Target, outer membrane protein X from Enterobacteriaceae: MHKFNLAAAFLFFGAFTMPVFASNSMSINYAAGKESGAEKMHGMNVIFKHDMGNFALVASGTYIQNTSGSGNSYLKNKYASIMPGLAINITQDINFYGLAGISCGSKMKPDQSHEIYGAAFGTGLFYNLTNNIQLNTGYELGLVDNKEIDTFIIGIGYLF

Starting binder, a 63-residue minibinder: SEEEVNFLKDYFREMVPYAEDIIREREADPGSSPESIGKFKIFRDSLEFTVAAVEASQAAQNQ

Folding the sequences together gives this model.
């Protein structure tokens, strides 16, 4: 798993070094996620889209957390992911995307922390509201230590 | 570049069997919820759909 996901992440970052005047976008999204039987986590997601005409390259990064307890008995839960992907044009204004990558979960206490890695999957839609404003909604599933973390994503992006 | 697109297509093709293995394991586990299994199927289908659409677009350009 690690060798496969890491190689994809490195190659994907290289794709964003070439400036173009196509309909690229950067979206900043609210992310709300939940592990079954646990309190909700909140945070943000950022998605980059690099348009290539008939389809696009996509990169997604997510970070959510919560904290429970207090003092020396608190527990802080964290979830993060990085997912490369592909987007396709459904219509002129609507793009569908699929994502696959890696996730990391962490449980932190005052004296210790534990980090666990896993897979992540995502899917969603971009909607071009104007020539410069894009709406984004999506859904992400992370697999960390045999636990499923469901994350809902919604936000606004800039087309440039 | 076309090289980066082709790499991601191959990456998705490898992730599809990975997702299918998870679905198979969950279907065999009586403790697994149908909702969990359905979620993995949605993501597996999403990966397959995007690859198929990109390939169709590439084939049309090369014809």
């Amino acid at each position: 798993m690690h060798k496969f996901n890491l190689a994809a992440a490195f190659l994907f970052f290289g794709a964003f070094t070439m400036p173009v005047f196509a309909s690229n976008s950067m979206s900043i999204n609210y992310a709300a996620g939940k592990e079954s039987g646990a309190e909700k986590m909140h945070g943000m997601n950022v998605i980059f889209k690099h348009d290539m005409g008939n389809f696009a390259l996509v990169a997604s990064g997510t970070y959510i957390q919560n904290t429970s307890g207090s003092g020396n008995s608190y527990l802080k839960n964290k979830y993060a992911s990085i997912m490369p992907g592909l987007a396709i044009n459904i219509t002129q204004d609507i793009n569908f995307y699929g994502l696959a990558g890696i996730s990391c979960g962490s449980k932190m206490k005052p004296d210790q922390s534990h980090e666990i890695y896993g897979a992540a999957f995502g899917t969603g839609l971009f909607y071009n509201l104007t020539n410069n404003i894009q709406l984004n909604t999506g859904y992400e599933l992370g697999l960390v230590d045999n636990k499923e973390i469901d994350t809902f994503i919604i936000g606004i992006g800039y087309l440039f | 570049s076309e090289e980066e697109v082709n790499f991601l297509k191959d990456y998705f093709r490898e992730m599809v069997p990975y997702a299918e293995d998870i679905i198979r394991e969950r279907e065999a586990d009586p403790g697994s919820s149908p909702e969990s299994i359905g979620k993995f199927k949605i993501f597996r289908d999403s990966l397959e759909f995007t690859v198929a659409a990109v390939e169709a677009s590439q084939a049309a350009q090369n014809q």

The binder lays two helices across a largely hydrophobic face of the target's β-strands. On the target, Gly98, Leu99, Ala100 and Phe121 form the middle of the site. Phe55, Leu86, Ile88 and Phe96 lie toward one end, and the acidic Glu148 and Asp150 at the other. All structures and binding changes here are computed by a model, and none is measured. Each mutant is built on the best design so far, the incumbent, and compared with it.

## Mutant 1: F12L, A53N, S57A

The binder's Phe12 covers target Gly85, Leu86, Gly98 and Leu99. Its Ala53 touches target Ile88, and its Ser57 rests on Phe55 while hydrogen bonding to Asn54. The mutant is predicted to bind far better, and all three mutations carry forward.

Leu12 reaches only Gly85 and Leu86, Asn53 stays on Ile88, and Ala57 keeps Phe55 without the hydrogen bond. Nearby, binder Phe40 gains target Phe121, Leu47 shifts from Ala100 to Gly98, and Thr50 from Phe96 to Leu86. The helices may be settling differently, but this mutant alone cannot say which mutation is responsible.

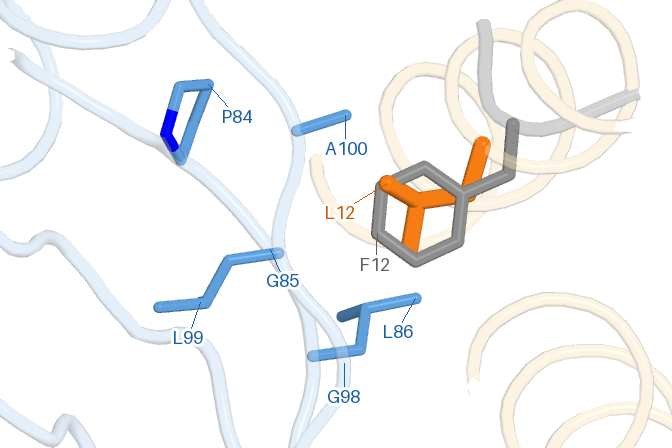
F12L with the old side chain in gray, the new one in orange, and target residues including Gly85, Leu86, Gly98 and Leu99 in blue. Dashes in these pictures mark polar contacts in a single prediction; only those that persist from model to model count as bonds in the text.

## Mutant 2: R26N, K39W, V54Y

Binder Arg26 forms a salt bridge with target Glu148, Lys39 pairs with both Glu148 and Asp150, and Val54 touches Phe55 and Leu86. This combination scores far below the incumbent.

The binder adopts a different pose, with Asn26 at target Tyr63, Trp39 around Ile82, Ile102 and Tyr117, and Tyr54 near Ile28 and Tyr158. Removing both positive charges plausibly releases it from the acidic patch, though the bulkier residue 54 could contribute.

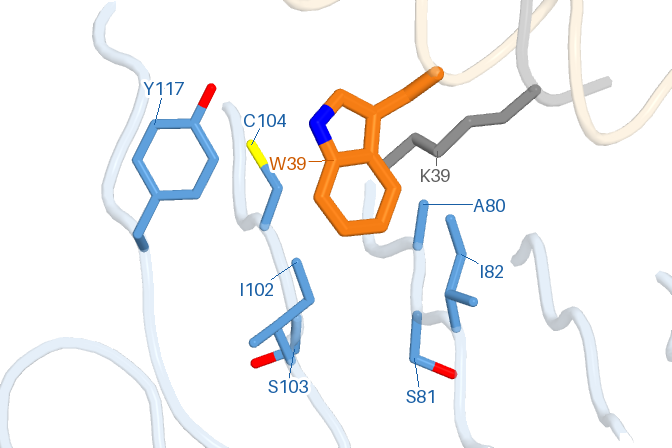
K39W near target Ile82, Ile102 and Tyr117, with the old binder laid onto the new pose.

## Mutant 3: M15N

Met15, in the binder's first helix, touches target Phe4 and Ala100. With asparagine there, predicted affinity is about the same, so the incumbent stays.

Asn15 keeps Ala100 and loses Phe4, while binder Leu12 picks up Leu99. A long hydrophobic side chain seems unnecessary here.

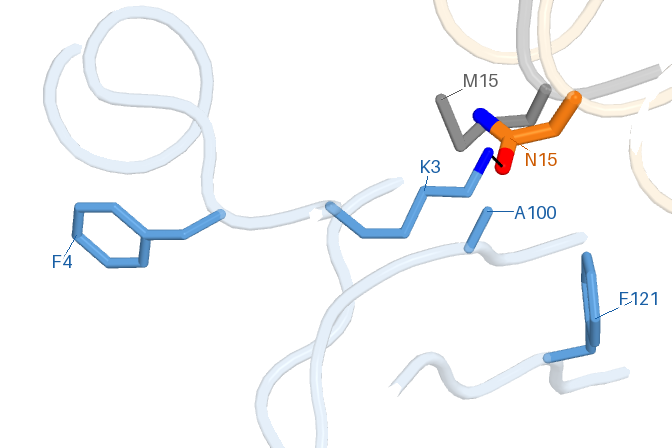
M15N beside target Phe4, Ala100 and Phe121.

## Mutant 4: F7A, E25R, Q58E

Binder Phe7 lies against target Ala8 and Phe12, Glu25 has no lasting partner, and Gln58 touches Phe55. The mutant scores level with the incumbent and is not kept.

Neither Ala7 nor Arg25 engages the target consistently, and Glu58 still meets Phe55. Unless the effects cancel, the ring at 7 and the charges at 25 and 58 matter little.

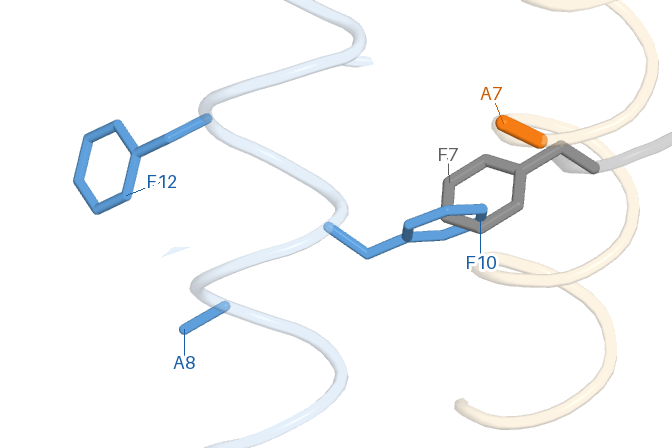
F7A beside target Ala8, Phe10 and Phe12.

## Mutant 5: F49Y

Phe49, on the binder's second helix, sits against target Ile88, Ile90 and Phe96. Tyrosine is predicted to bind about equally well, and Phe49 stays.

Tyr49 has the same partners. Its ring presumably does the same job, with the hydroxyl finding no hydrogen bond on the target.

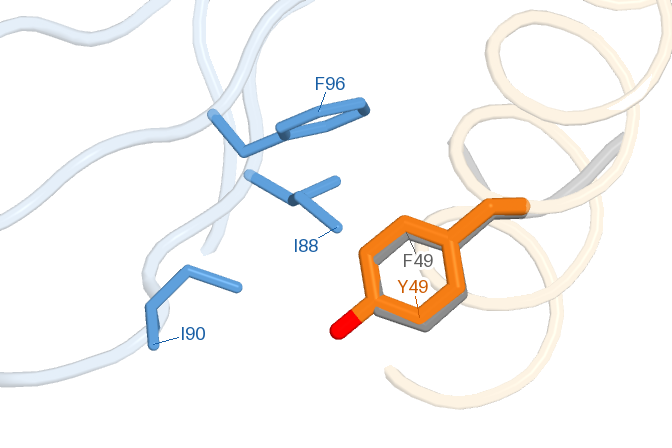
F49Y against target Ile88, Ile90 and Phe96.

## Mutant 6: A57I

Ala57, late in the binder's second helix, touches target Phe55. Predicted affinity holds steady with isoleucine, leaving the incumbent in place.

Ile57 also reaches target Asn54. This rim position apparently has room for a branched side chain but offers little reward for it.

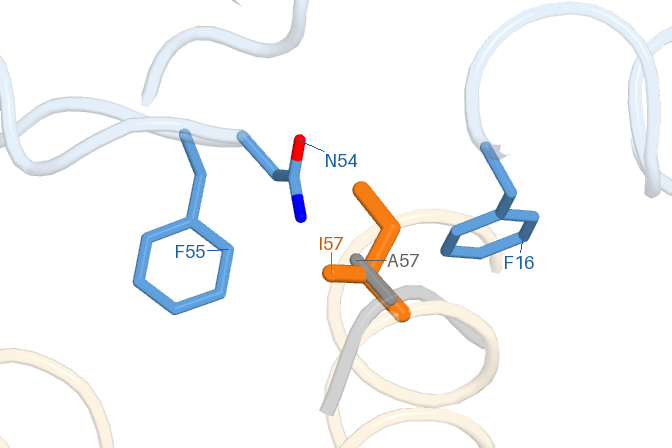
A57I near target Asn54 and Phe55, with the old binder laid onto the new pose.

## Mutant 7: F49W

Binder Phe49, on target Ile88, Ile90 and Phe96, now becomes tryptophan. The mutant scores about even with the incumbent and is set aside.

The larger ring finds no new partners. All three aromatics perform alike, suggesting an open patch rather than a fitted pocket.

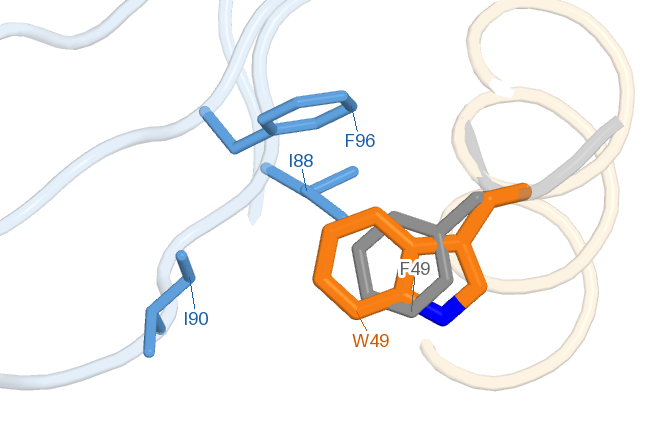
F49W against target Ile88, Ile90 and Phe96.

## Mutant 8: Q61L

Gln61, near the binder's C-terminus, only grazes target Asn54 and Phe55. Predicted affinity is essentially unchanged, and Gln61 remains.

Leu61 just brushes Asn54, and is probably too far out to bury much hydrophobic surface.

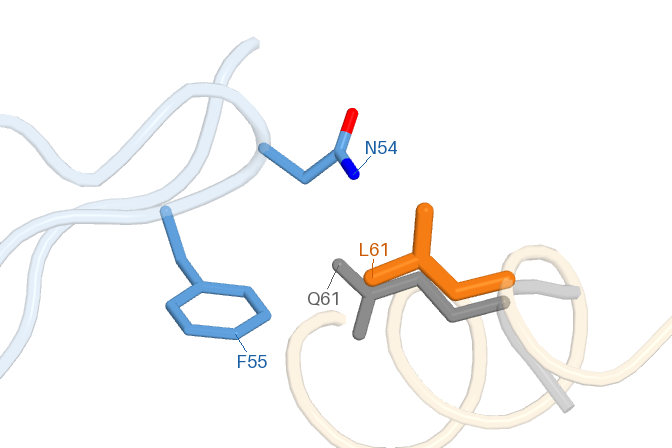
Q61L near target Asn54 and Phe55.

## Mutant 9: A19R, F43W, F49L

Binder Ala19 touches target Phe121, and Phe49 covers Ile88, Ile90 and Phe96. Phe43 spans two strands, from Phe121, Gly122 and Thr123 to Tyr139, Glu140 and Leu141. The mutant is predicted to bind far worse.

The model cannot place it reliably, so there are no new contacts to read. Tryptophan may overfill the space at 43, or arginine may crowd Phe121, but none of the mutations is isolated.

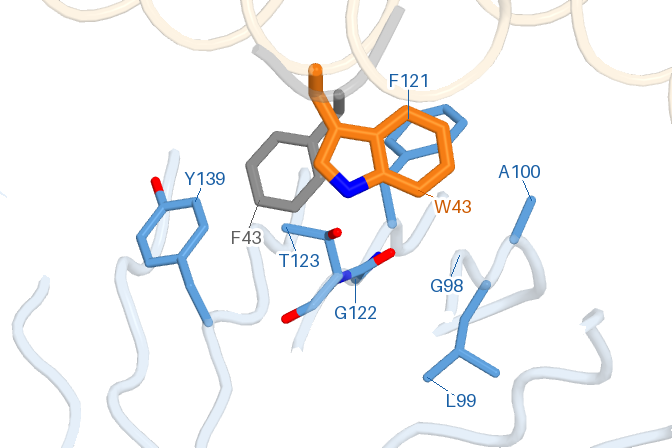
F43W with target Phe121, Gly122, Thr123 and Tyr139.

## Mutant 10: L12F

Binder Leu12, which touches target Gly85 and Leu86, reverts to phenylalanine. Predicted affinity decreases, so leucine stays.

Phe12 regains Gly98 and Leu99, but binder Leu47 loses Gly98, Phe40 loses Phe121 and Tyr11 loses Pro84. The ring probably occupies space that lets its neighbours seat properly. This reversion credits F12L with at least part of the first mutant's gain, and shows that a residue can touch more of the target while the design does worse.

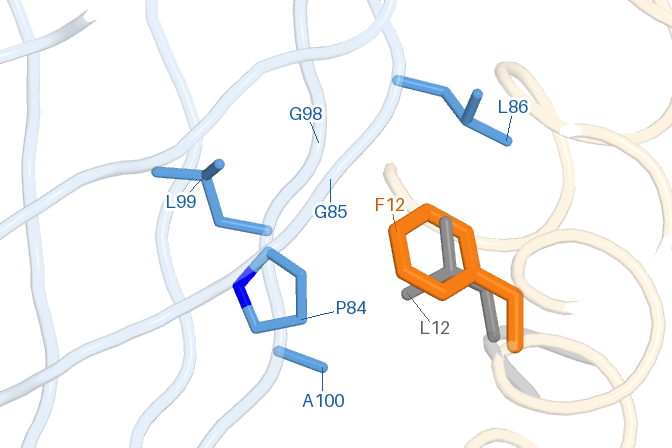
L12F over target Gly85, Leu86, Gly98 and Leu99.

## Mutant 11: E2Y

Glu2, at the binder's N-terminus, has only slight contact with target Met52. The tyrosine mutant scores above the incumbent and replaces it.

Tyr2 lightly brushes Met52 and Phe55. An aromatic ring may suit this hydrophobic loop better than a carboxylate, but such faint contacts do not really explain the gain.

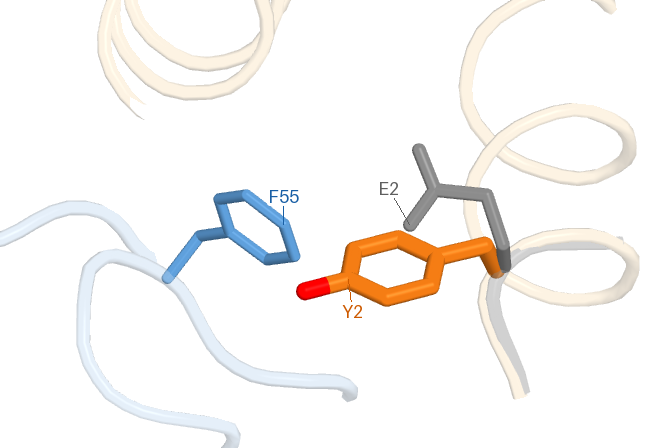
E2Y near target Phe55.

## Mutant 12: Y11K, K39L, F49L

Binder Tyr11 lies on target Ala100 and hydrogen bonds to its backbone. Lys39 pairs with Glu148 and Asp150, and Phe49 covers Ile88, Ile90 and Phe96. Predicted affinity decreases sharply, and the mutant is discarded.

No dependable pose emerges. Leucine cannot form the salt bridges of Lys39, which is a likely cause, although two aromatic rings disappear at the same time.

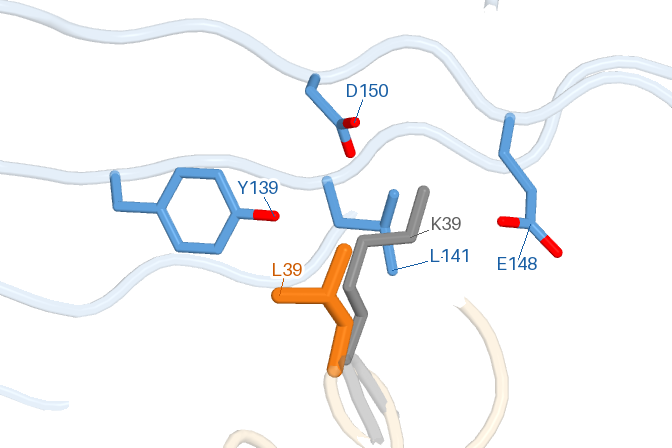
K39L near target Glu148 and Asp150, with the mutant laid onto the earlier design's pose.

## Mutant 13: K39E

Here binder Lys39, the partner of target Glu148 and Asp150, changes alone. The mutant is predicted to bind far worse than the incumbent.

Again the model finds no convincing placement. Glutamate would both break the salt bridges and put a negative charge beside two others. That fits the poor results of the mutants carrying tryptophan or leucine here, though only this one isolates the position.

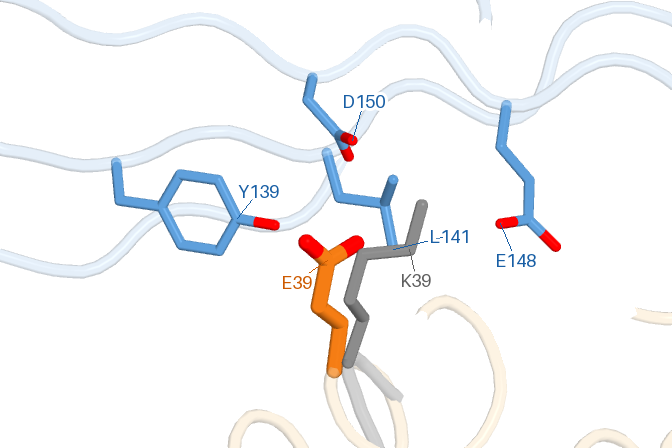
K39E near target Glu148 and Asp150, with the mutant laid onto the earlier design's pose.

## Mutant 14: Y11N

Binder Tyr11 contacts target Ala100 and hydrogen bonds to its backbone. The asparagine mutant scores about the same, and Tyr11 is retained.

Asn11 has no persistent contact, but binder Leu12 gains Leu99 and Ala100, and Thr50 gains Gly98. These neighbours may compensate for the missing ring and hydrogen bond.

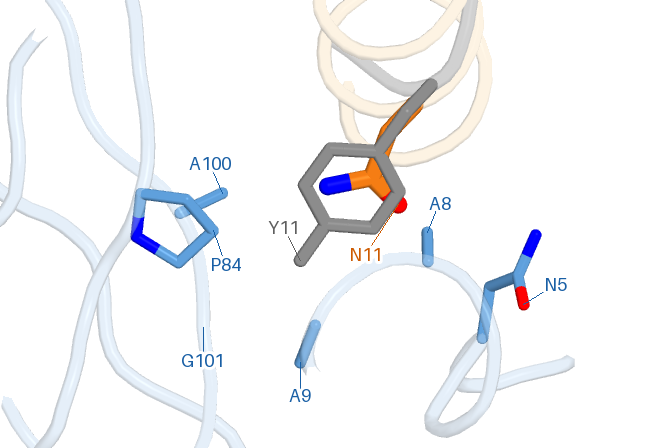
Y11N near target Ala8, Pro84, Ala100 and Gly101.

## Mutant 15: E4M, S46Y, L47D

Binder Glu4 touches target Ala15, Ser46 touches Phe96 and hydrogen bonds to Thr123, and Leu47 sits on Gly98 and Phe121. The mutant scores far below the incumbent.

Met4 moves to target Leu57, Tyr46 meets Phe96 and Thr123 without the hydrogen bond, and Asp47 only skims the central residues. Binder Thr50 also loses a hydrogen bond to the Gly98 backbone. A carboxylate in the hydrophobic centre is my main suspect, but the other mutations cannot be cleared.

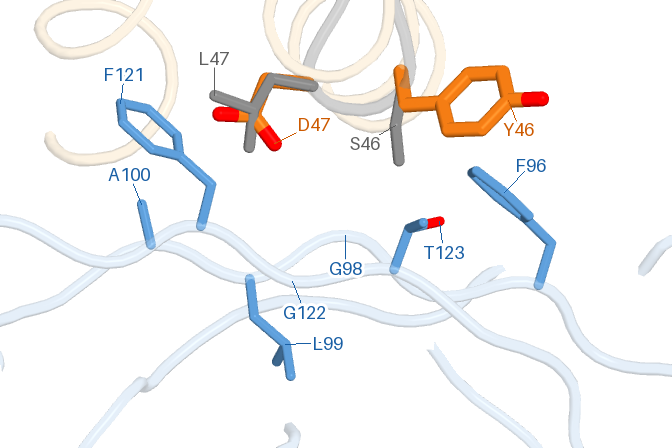
S46Y and L47D over target Phe96, Gly98, Phe121 and Thr123.

## Mutant 16: L47Y

Binder Leu47, over target Gly98 and Phe121, becomes tyrosine. Predicted affinity increases, making this the new incumbent.

Tyr47 covers Gly98, Leu99, Ala100 and Phe121 and hydrogen bonds to the Leu99 backbone. Binder Leu12 shifts onto Gly98 and Leu99, while Thr50 gives up its hydrogen bond to Gly98. Glycine and alanine leave a shallow hollow with accessible backbone, which likely suits a flat ring with a polar tip.

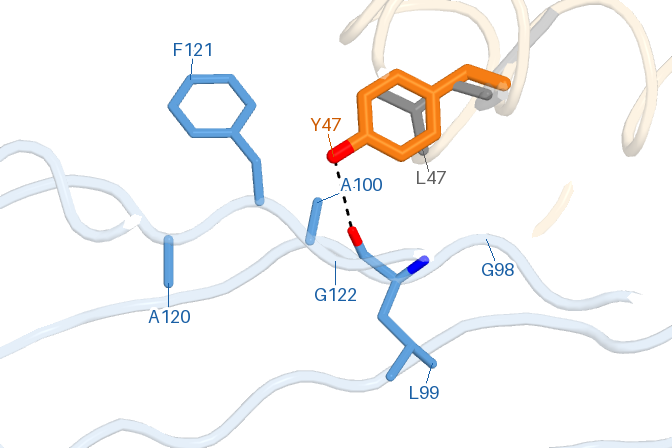
L47Y over target Gly98, Leu99, Ala100 and Phe121.

## Mutant 17: M15F

Binder Met15 now touches target Ala100 and Phe121. With phenylalanine, the design is predicted to bind about as well, so Met15 stays.

Phe15 keeps both partners, while binder Tyr47 loses Ala100 and gains a hydrogen bond to the Gly122 backbone. Since asparagine was also neutral earlier, position 15 appears tolerant of both size and polarity.

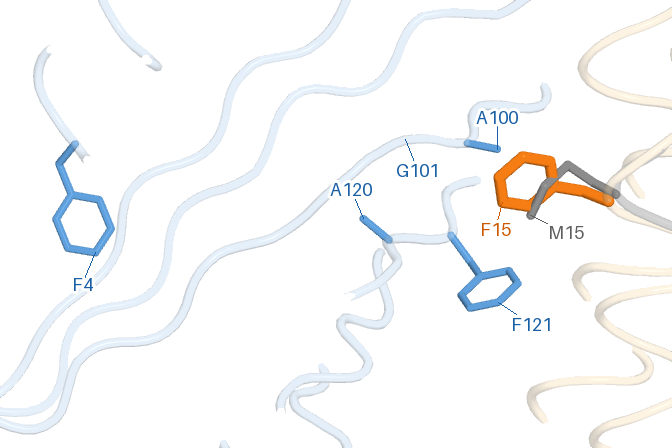
M15F beside target Ala100 and Phe121.

## Mutant 18: Y11N

This mutation returns with Tyr47 present. Binder Tyr11 now touches target Ala8, Pro84 and Ala100, and hydrogen bonds to the backbone of Ala100 and Gly101. Predicted affinity again stays level, and the incumbent stands.

Asn11 merely grazes Ala100, while binder Leu8 gains Gly85 and Tyr47 hydrogen bonds to the Gly122 backbone. Well connected as it looks, Tyr11 seems dispensable in both backgrounds.

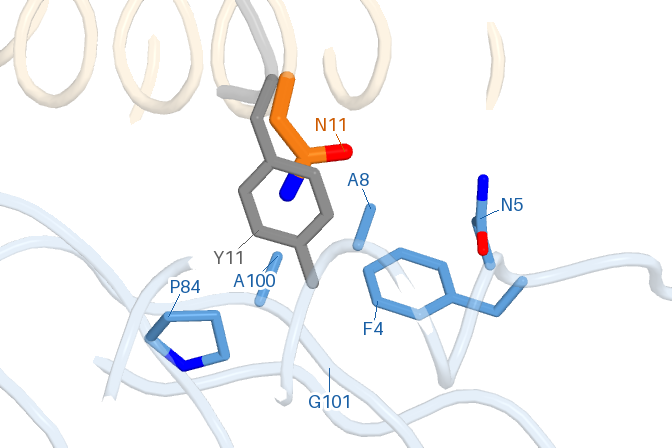
Y11N near target Ala8, Pro84, Ala100 and Gly101.

## Mutant 19: E4M, V5W, V54T

Binder Glu4 touches target Ala15, Val5 touches Met52 and Phe55, and Val54 also meets Phe55. The mutant is predicted to bind worse and is dropped.

Met4 reaches target Leu57, and both Trp5 and Thr54 contact Phe55 and Leu86. In the centre, binder Leu12 loses Gly98 and Leu99, and Phe43 loses Glu140. The bulky tryptophan may prop the first helix up, though the three effects cannot be separated.

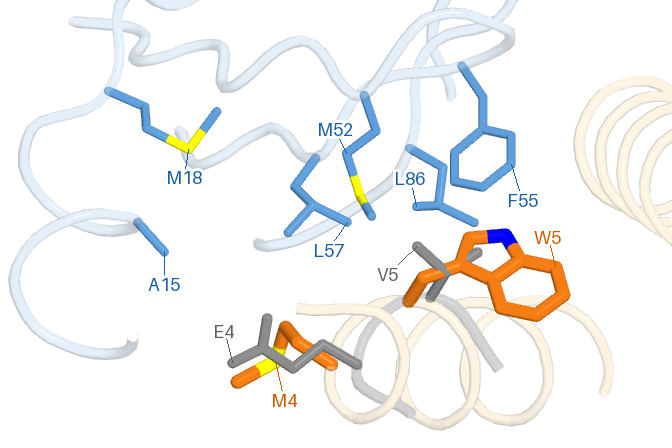
V5W and E4M near target Ala15, Met52, Phe55, Leu57 and Leu86.

## What the target wants

The best design is mutant 16, carrying E2Y, F12L, L47Y, A53N and S57A. It is predicted to bind far better than the starting binder, with a confidently modelled interface.

Final binder: SYEEVNFLKDYLREMVPYAEDIIREREADPGSSPESIGKFKIFRDSYEFTVANVEAAQAAQNQ

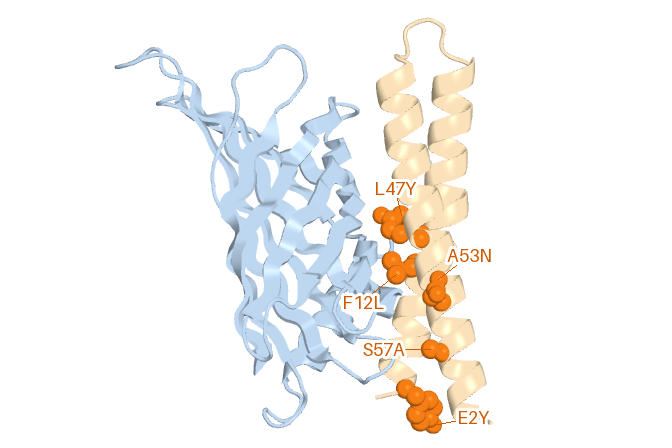
The final complex, with the target in pale blue, the binder in pale orange and the side chains that differ from the start as orange spheres.

The predictions favor a hydrophobic centre that fits the strands closely. That means tyrosine at binder position 47, over target Gly98 to Ala100 and Phe121, and leucine rather than phenylalanine at 12. Binder Phe40 and Phe43 cover the surface around target Phe121 and Leu141 and are sensible to keep, although neither was changed alone.

At the acidic end, the predictions favor lysine at binder position 39, paired with target Glu148 and Asp150, with Arg26 offering a further salt bridge. At the other end, any of the three aromatics serves at binder position 49, and tyrosine beats glutamate at 2 for unclear reasons. Positions 11, 15, 57 and 61 tolerate the single substitutions tried.

The clearest thing to avoid is a negative charge at binder position 39. On weaker evidence from combined mutations, the predictions also disfavor a hydrophobic residue at 39, aspartate at 47, and extra bulk at 5, 19, 43 or 46.